A tryptophan on one of the target's helices sits amid the binding site, its broad indole ring offering a surface for nonpolar side chains. The target is a peptidase C39-like domain-containing protein from Deinococcus, possibly a single domain of it, and the binder is a 65-residue minibinder.

Target sequence: MSYTESGNQLWHPFPLPLPSDGGQCQWQGGYVGCGPQTAAVLLGWQARRLGLSLPEPERDALAARLAPQLGAWVVPFSGRQRAVQPWSWLLGLSRVLEREGLPLRARGHWGYRPDTRARLAHNWKQGIPTVGFEFSPRTQHYGLLSAYAGTAHGLEGQLVAPLVGKPTLHLQPRLGLGGVFWLEEA

Starting binder: MKIVIIRVDLAPFDDPRRFVVIIIVKKDEEGEPVKNYNLYDADGNELTDEEEIAKALDKLFEENQ

Predicted complex (target, then binder):
Amino acid sequence: MSYTESGNQLWHPFPLPLPSDGGQCQWQGGYVGCGPQTAAVLLGWQARRLGLSLPEPERDALAARLAPQLGAWVVPFSGRQRAVQPWSWLLGLSRVLEREGLPLRARGHWGYRPDTRARLAHNWKQGIPTVGFEFSPRTQHYGLLSAYAGTAHGLEGQLVAPLVGKPTLHLQPRLGLGGVFWLEEA
Amino acid sequence: MKIVIIRVDLAPFDDPRRFVVIIIVKKDEEGEPVKNYNLYDADGNELTDEEEIAKALDKLFEENQ
Repeated sequence: MSYTESGNQLWHPFPLPLPSDGGQCQWQGGYVGCGPQTAAVLLGWQARRLGLSLPEPERDALAARLAPQLGAWVVPFSGRQRAVQPWSWLLGLSRVLEREGLPLRARGHWGYRPDTRARLAHNWKQGIPTVGFEFSPRTQHYGLLSAYAGTAHGLEGQLVAPLVGKPTLHLQPRLGLGGVFWLEEA
Repeated sequence: MKIVIIRVDLAPFDDPRRFVVIIIVKKDEEGEPVKNYNLYDADGNELTDEEEIAKALDKLFEENQ
């Protein structure tokens, strides 16, 4: 009976190859978590793009160094699940960028803002990748966006190789249980 | 069951975006962890509405430049 516009969405892929593991591989020597891993991907990406030197150029080692800076913690009763709160991801990475004197700014939108799609399109045209995150009582998940589409209520994004089986991010105004992060030139 | 309370100040003491988060972790009926978040503004007023919480976090994210 009903027909929805979602079946006719126009998807916009990220124009460059992204890490096939989405920056979410289970790293030898411990579990760093998707928050620090995606931050390391973005930082390494912009460093390569701009010719910047990083204190730790290897992605997984960088993620391990970032984890405490982003406030990573072991969730009680979860076994070994590590989480990073979105506000700690953003503010922690901002402090790291400032301390290291890197000409980058960590930015993000909680939920879906009027300019979210325009910002993504602008960044993707320049080859600047985006991290999507989901935040709820049961889930904290970070992933690289491989594609996005506009919806009637916001934006839908596909995540690269999600470790927790949540391949799609849904952003809506005023119900922001997720969002997007990126790094831009300061 | 254990309850873990974690308080986080997300802004410096001179930042108008300052707020406090208390995270309470409990097990559900299946034994899986569920995180409950209580947010308070700089004046100590609890943000109880999911929409108000989203707006406060959105404002924090917007102003972090």

The structures and effects described here come from modelling: they are plausible predictions that no experiment has checked.

That tryptophan is Trp87. In the starting model, the binder's strands reach from it to the target loop bearing Trp73 and Phe77, while the binder's helix lies against the target's Trp110. Each step is compared with the parent, the best design so far.

## Step 1: Y37I and Q65I

My read on Y37I with Q65I is a probable loss in predicted affinity. In the parent, Tyr37 hydrogen-bonds to the target's Gln85 and Gln140 and rests on Trp87 and Phe135, while Gln65 hydrogen-bonds to the target's Arg107. Isoleucine side chains cannot make these bonds, but the variant has no reliable pose, so the cause is uncertain.

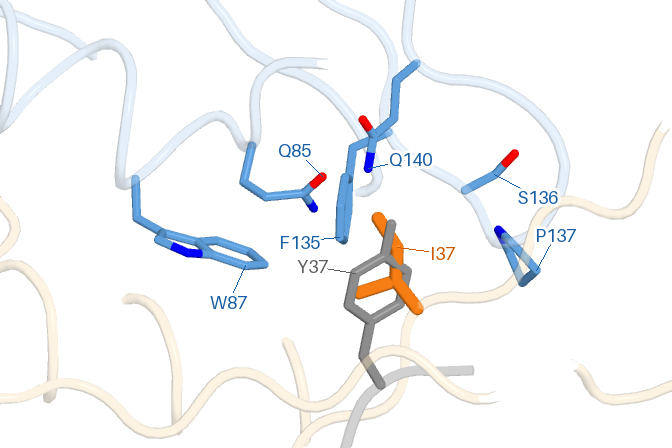
Y37I overlaid on the parent's pose, with the old side chain gray, the new one orange, and target residues including Gln85, Trp87 and Gln140 blue. Only one of the repeated predictions is pictured each time, with dashes for its possible hydrogen bonds; only those that persist from model to model count as bonds in the text.

## Step 2: V21F and K27L

Against the target, the V21F/K27L form is predicted to perform worse than the parent. The binder's Val21 touches the target's Trp87, and its Lys27 lies along the target's Phe77. Phenylalanine may crowd the tryptophan, though the model cannot place this variant with confidence.

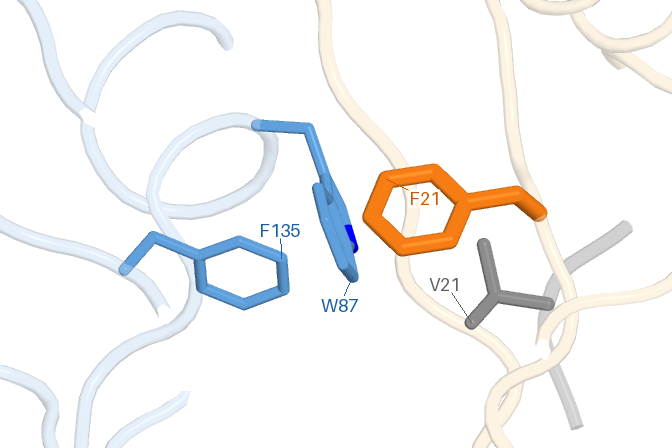
V21F overlaid on the parent's pose, beside target Trp87 and Phe135.

## Step 3: V25G and D28E

Once V25G and D28E are in the sequence, expected affinity is lower, and the pose becomes uncertain. On the binder's second strand, Val25 nestles against the target's Trp73, Pro76 and Phe77, and Asp28 forms a salt bridge with the target's Arg138. Glutamate keeps the charge, whereas glycine removes the packing and tends to destabilize strands, making it the likelier culprit.

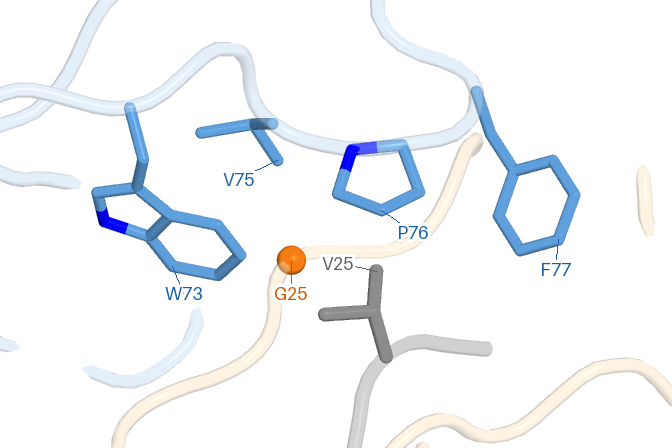
V25G overlaid on the parent's pose, near target Trp73, Pro76 and Phe77.

## Step 4: D58N

For D58N, the computed verdict is beneficial. Asp58, on the binder's helix, forms a salt bridge with the target's Arg113. Asn58 gives up the charge but hydrogen-bonds to the backbone of the target's Trp110 and packs against both residues. A snug backbone bond plausibly outweighs an ion pair that must compete with water. This variant becomes the parent.

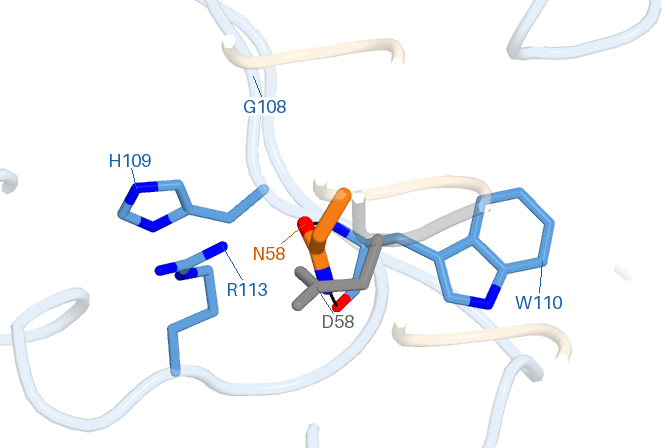
D58N beside target Trp110 and Arg113.

## Step 5: Y37F and A54F

Of the parent and the Y37F/A54F variant, the better predicted binder is the parent, by far. Tyr37 loses the hydroxyl that bonds to the target's Gln85 and Gln140, and a large ring replaces helical Ala54, which only grazes the target's Trp110. No dependable pose emerges, and this step cannot separate the two effects.

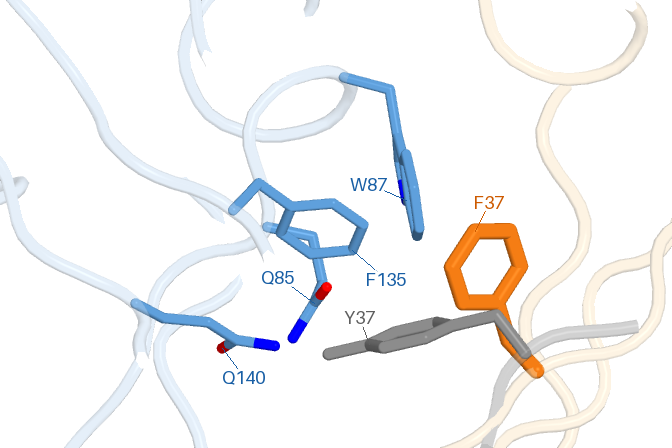
Y37F among target Gln85, Trp87, Phe135 and Gln140.

## Step 6: A54F

I read A54F alone as a large loss in predicted affinity. Phe54 reaches the target's Trp110, Gly111, Tyr112 and Leu177, well beyond alanine's light touch. More contact need not mean a better fit: the ring may keep the helix from seating properly. This substitution could by itself account for step 5.

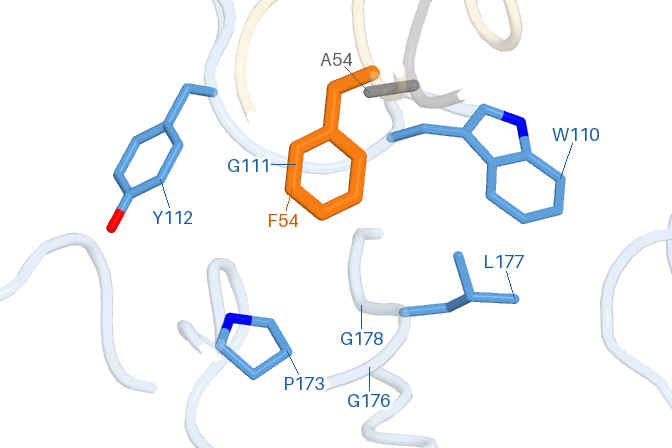
A54F against target Trp110, Gly111, Tyr112 and Leu177.

## Step 7: K35G and F61L

The K35G/F61L form performs far worse than the parent in the prediction, with no settled pose. In the parent, Lys35 on the third strand makes a backbone hydrogen bond with the target's Pro137. Phe61 on the helix fills a pocket lined by the target's Trp87, Leu90, Gly108, His109, Trp110 and Phe181. Glycine may loosen the strand, and leucine may underfill the pocket.

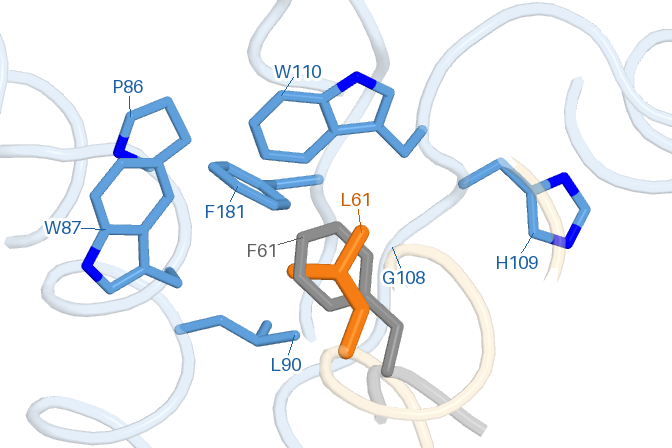
F61L among target Trp87, Leu90, Trp110 and Phe181.

## Step 8: V8T and A54F

With V8T and A54F in place, modelled affinity is lower. Val8, on the first strand, has no steady target contact, but Thr8 touches and hydrogen-bonds to the target's Trp87. Phe54 now meets the target's Trp110, Pro173, Arg174 and Leu175, and Asn58 loses its packing on the target's Arg113. The loss is milder than with A54F alone, suggesting that threonine partly compensates.

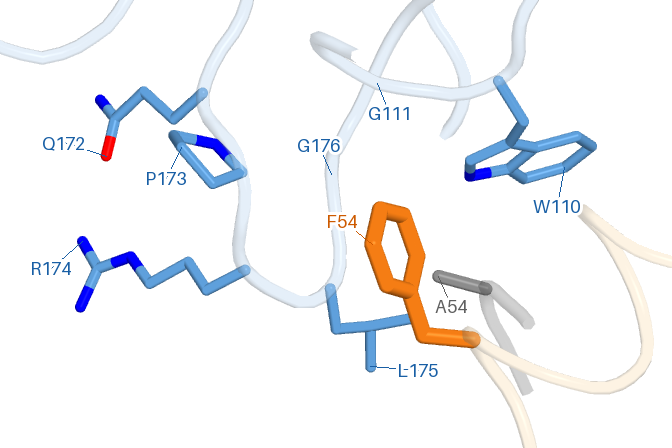
A54F beside target Trp110, Pro173, Arg174 and Leu175.

## Step 9: K35P and E51H

The model judges K35P with E51H strongly detrimental and yields no trustworthy pose. Glu51, on the helix, has no steady contact in this parent, so suspicion falls on position 35. Proline lacks a backbone NH and fits strands poorly, which could disrupt the pairing with the target's Pro137.

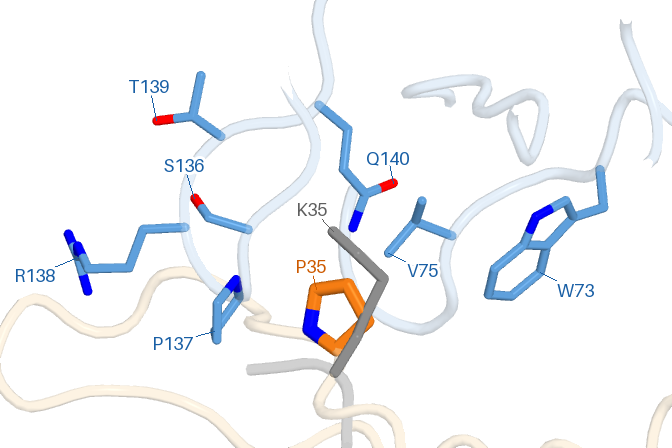
K35P near target Trp73, Pro137 and Gln140.

## Step 10: Y37F and E51D

Between the parent and the Y37F/E51D variant, the better predicted binder is the variant. Phe37 gives up the hydrogen bonds to the target's Gln85 and Gln140, keeps Trp87 and Phe135, and adds Trp110, aromatic surroundings that suit a nonpolar ring. Asp51 makes a salt bridge with the target's Arg174, where Glu51 had no steady partner. Either may supply the gain, and both are carried forward.

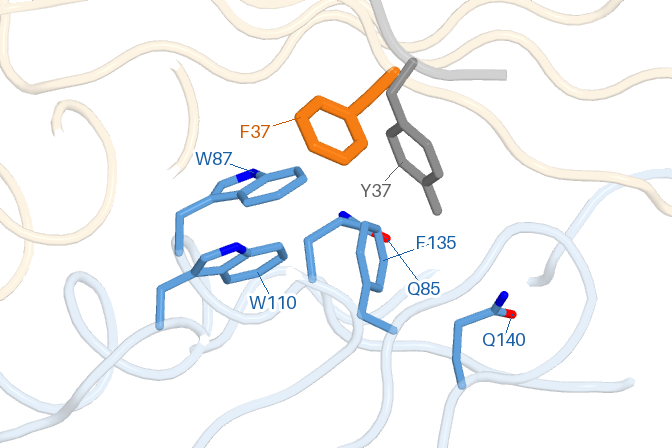
Y37F among target Trp87, Trp110 and Phe135.

## Step 11: F61L and Q65I

My read on F61L with Q65I is a steep drop in predicted affinity. The parent's terminal Gln65 hydrogen-bonds along the target strand from Arg105 to Arg107. Isoleucine removes its side-chain amide, while leucine takes the ring out of the Phe61 pocket. With the pose unresolved, neither can be blamed alone.

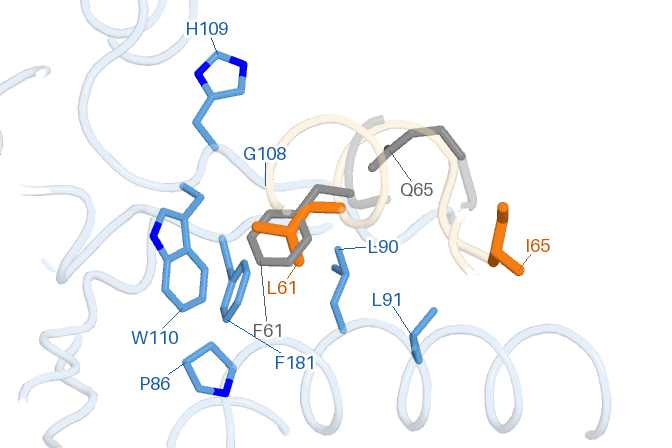
F61L and Q65I, with target residues including Leu90, Trp110 and Phe181.

## Step 12: A54F

On the current parent, the A54F form is predicted to perform much worse. Phe54 packs only on the target's Trp110, while the binder's Ile23 and Asn36 lose touch with the target's Trp87 and Pro137, respectively. The ring finds different neighbors in each model, which suggests it has no comfortable place here.

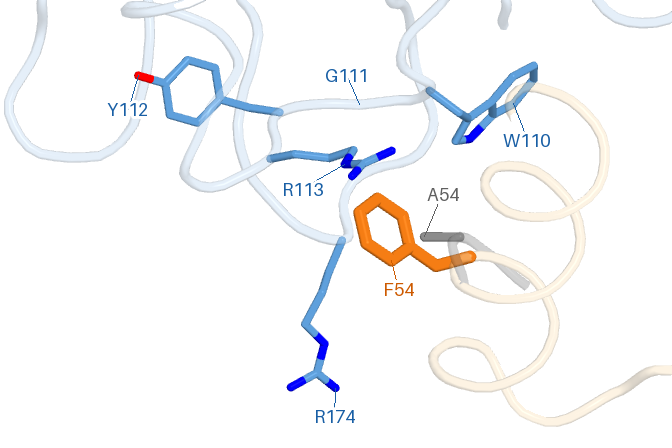
A54F beside target Trp110, Gly111 and Tyr112.

## Step 13: E30D

Once E30D is in the sequence, expected affinity is essentially unchanged. Neither acid at this binder loop position makes steady contact with the target, and the charge is preserved. The parent is retained.

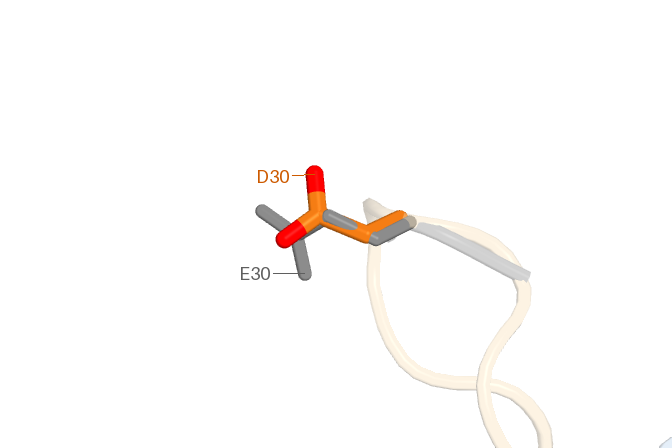
E30D, with no target residue close enough to draw.

## Step 14: F61L and E62L

For F61L with E62L, the computed verdict is severely detrimental. Besides shrinking the pocket residue, this pair removes the salt bridge from Glu62 to the target's Arg113. Every variant carrying F61L lacks a credible pose, which points to the ring's importance, although that substitution is never tested alone.

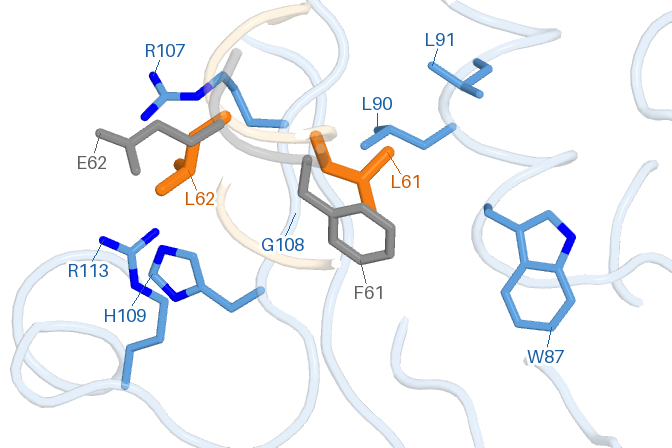
F61L and E62L overlaid on the parent's pose, near target Trp87, Leu90 and Arg113.

## Step 15: D9N and D28V

Of the parent and the D9N/D28V variant, the model strongly prefers the parent. Asp9, on the first strand, hydrogen-bonds to the target's Trp87, and Asp28 pairs with the target's Arg138. Asparagine could still accept a hydrogen bond, but valine cannot form a salt bridge. The variant's placement is too uncertain to show which matters.

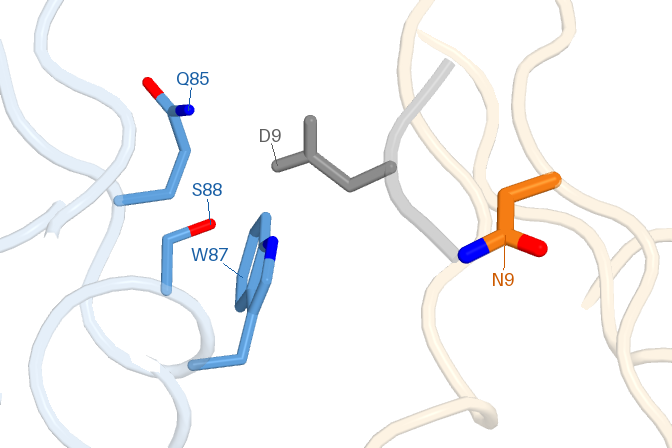
D9N overlaid on the parent's pose, near target Gln85, Trp87 and Ser88.

## Step 16: R17P and I24T

I read R17P with I24T as a large gain in predicted affinity. Neither loop position 17 nor strand position 24 contacts the target steadily, before or after. Elsewhere, the backbone of the binder's Ala11 gains a hydrogen bond to the target's Arg95, and the binder's Phe13 settles on the target's Ser94, while a few other contacts lapse. Proline may stiffen the loop in a useful shape, but its effect is not separated from threonine's. Both enter the parent.

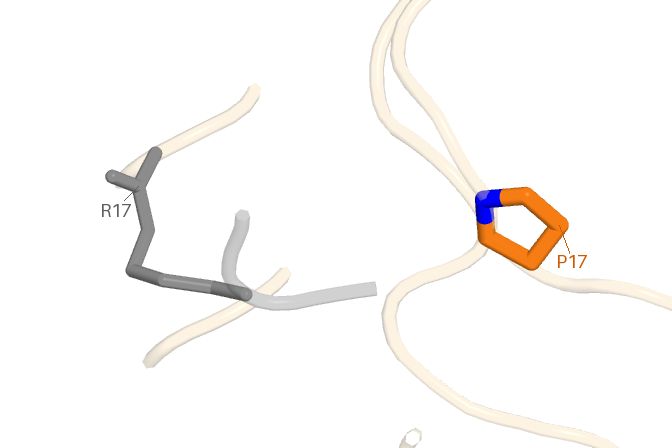
R17P with the old binder overlaid on the new pose and no target residue close enough to draw.

## Step 17: P12W and E50F

Against the target, the P12W/E50F form is expected to perform far worse than the parent. Pro12 brushes the target's Leu91, whereas Trp12 finds no steady contact. On the helix, Phe50 packs on the target's Leu175 just as Glu50 does. The binder's Leu10 loses the target's Leu91, and Ala11 loses its bond to the target's Arg95, suggesting that Pro12 helps shape this loop.

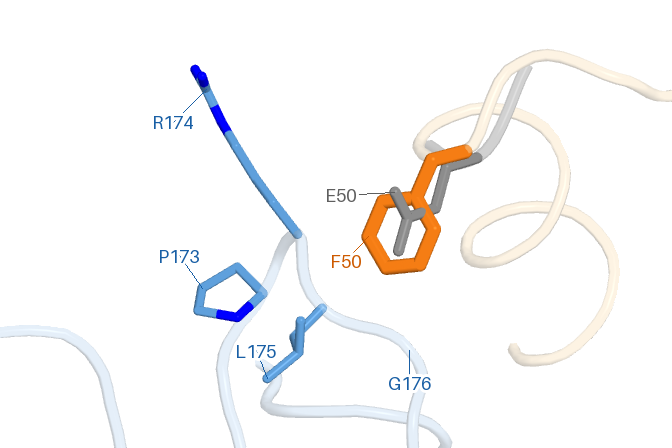
E50F beside target Arg174 and Leu175.

## Step 18: F13E and K35F

With F13E and K35F in the sequence, predicted affinity is much lower. Phe13 lies on the target's Ser94, Arg95 and Glu98, its backbone bonded to Arg95. Glu13 keeps none of this, perhaps repelled by Glu98, and the neighboring Ala11 bond also disappears. Phe35 preserves lysine's contacts and adds the target's Val75, so position 13 is the likelier cause.

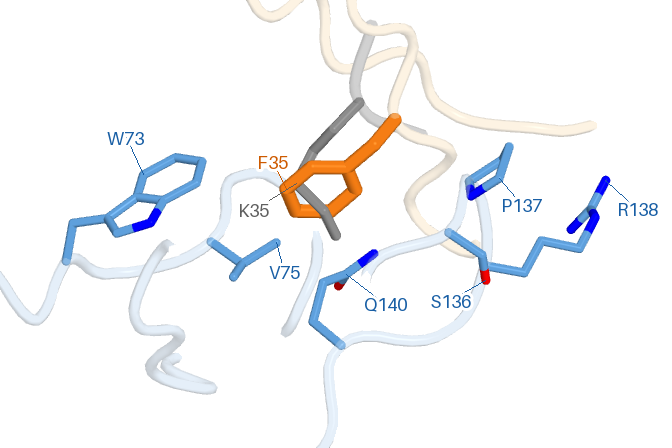
K35F near target Trp73, Val75, Pro137 and Gln140.

## What the target asks of a binder

The best design comes from step 16. It carries R17P, I24T, Y37F, E51D and D58N, has a confidently modelled interface, and is predicted to bind far better than the start.

Final binder: MKIVIIRVDLAPFDDPPRFVVIITVKKDEEGEPVKNFNLYDADGNELTDEDEIAKALNKLFEENQ

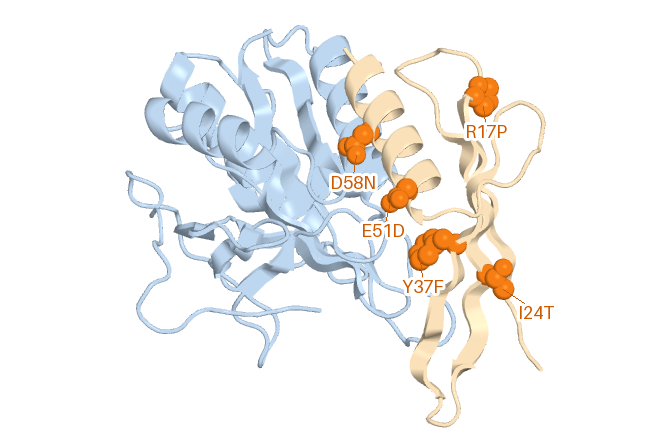
The final complex, with the target pale blue, the binder pale orange, and side chains that differ from the start as orange spheres.

The predictions favor a nonpolar core around the target's Trp87 and Trp110, built from the binder's Leu10, Val21, Phe37, Leu57 and Phe61, with aromatic rings at 37 and 61. The binder's Val4, Ile6, Ile23, Val25 and Pro33 supply compact packing on the target loop from Trp73 to Phe77. Binder Phe13 covers the target helix near Arg95, apparently helped by prolines at 12 and 17.

Among polar contacts, the models favor a neutral amide at binder position 58 for the target's Trp110 backbone, and an intact strand at 35 for the target's Pro137. They retain acids at 28 and 62, facing the target's Arg138 and Arg113.

The clearest thing to avoid is a bulky ring at binder position 54. On the weaker evidence of paired substitutions, the predictions also disfavor leucine at 61, an acid at 13, glycine at 25, and glycine or proline at 35.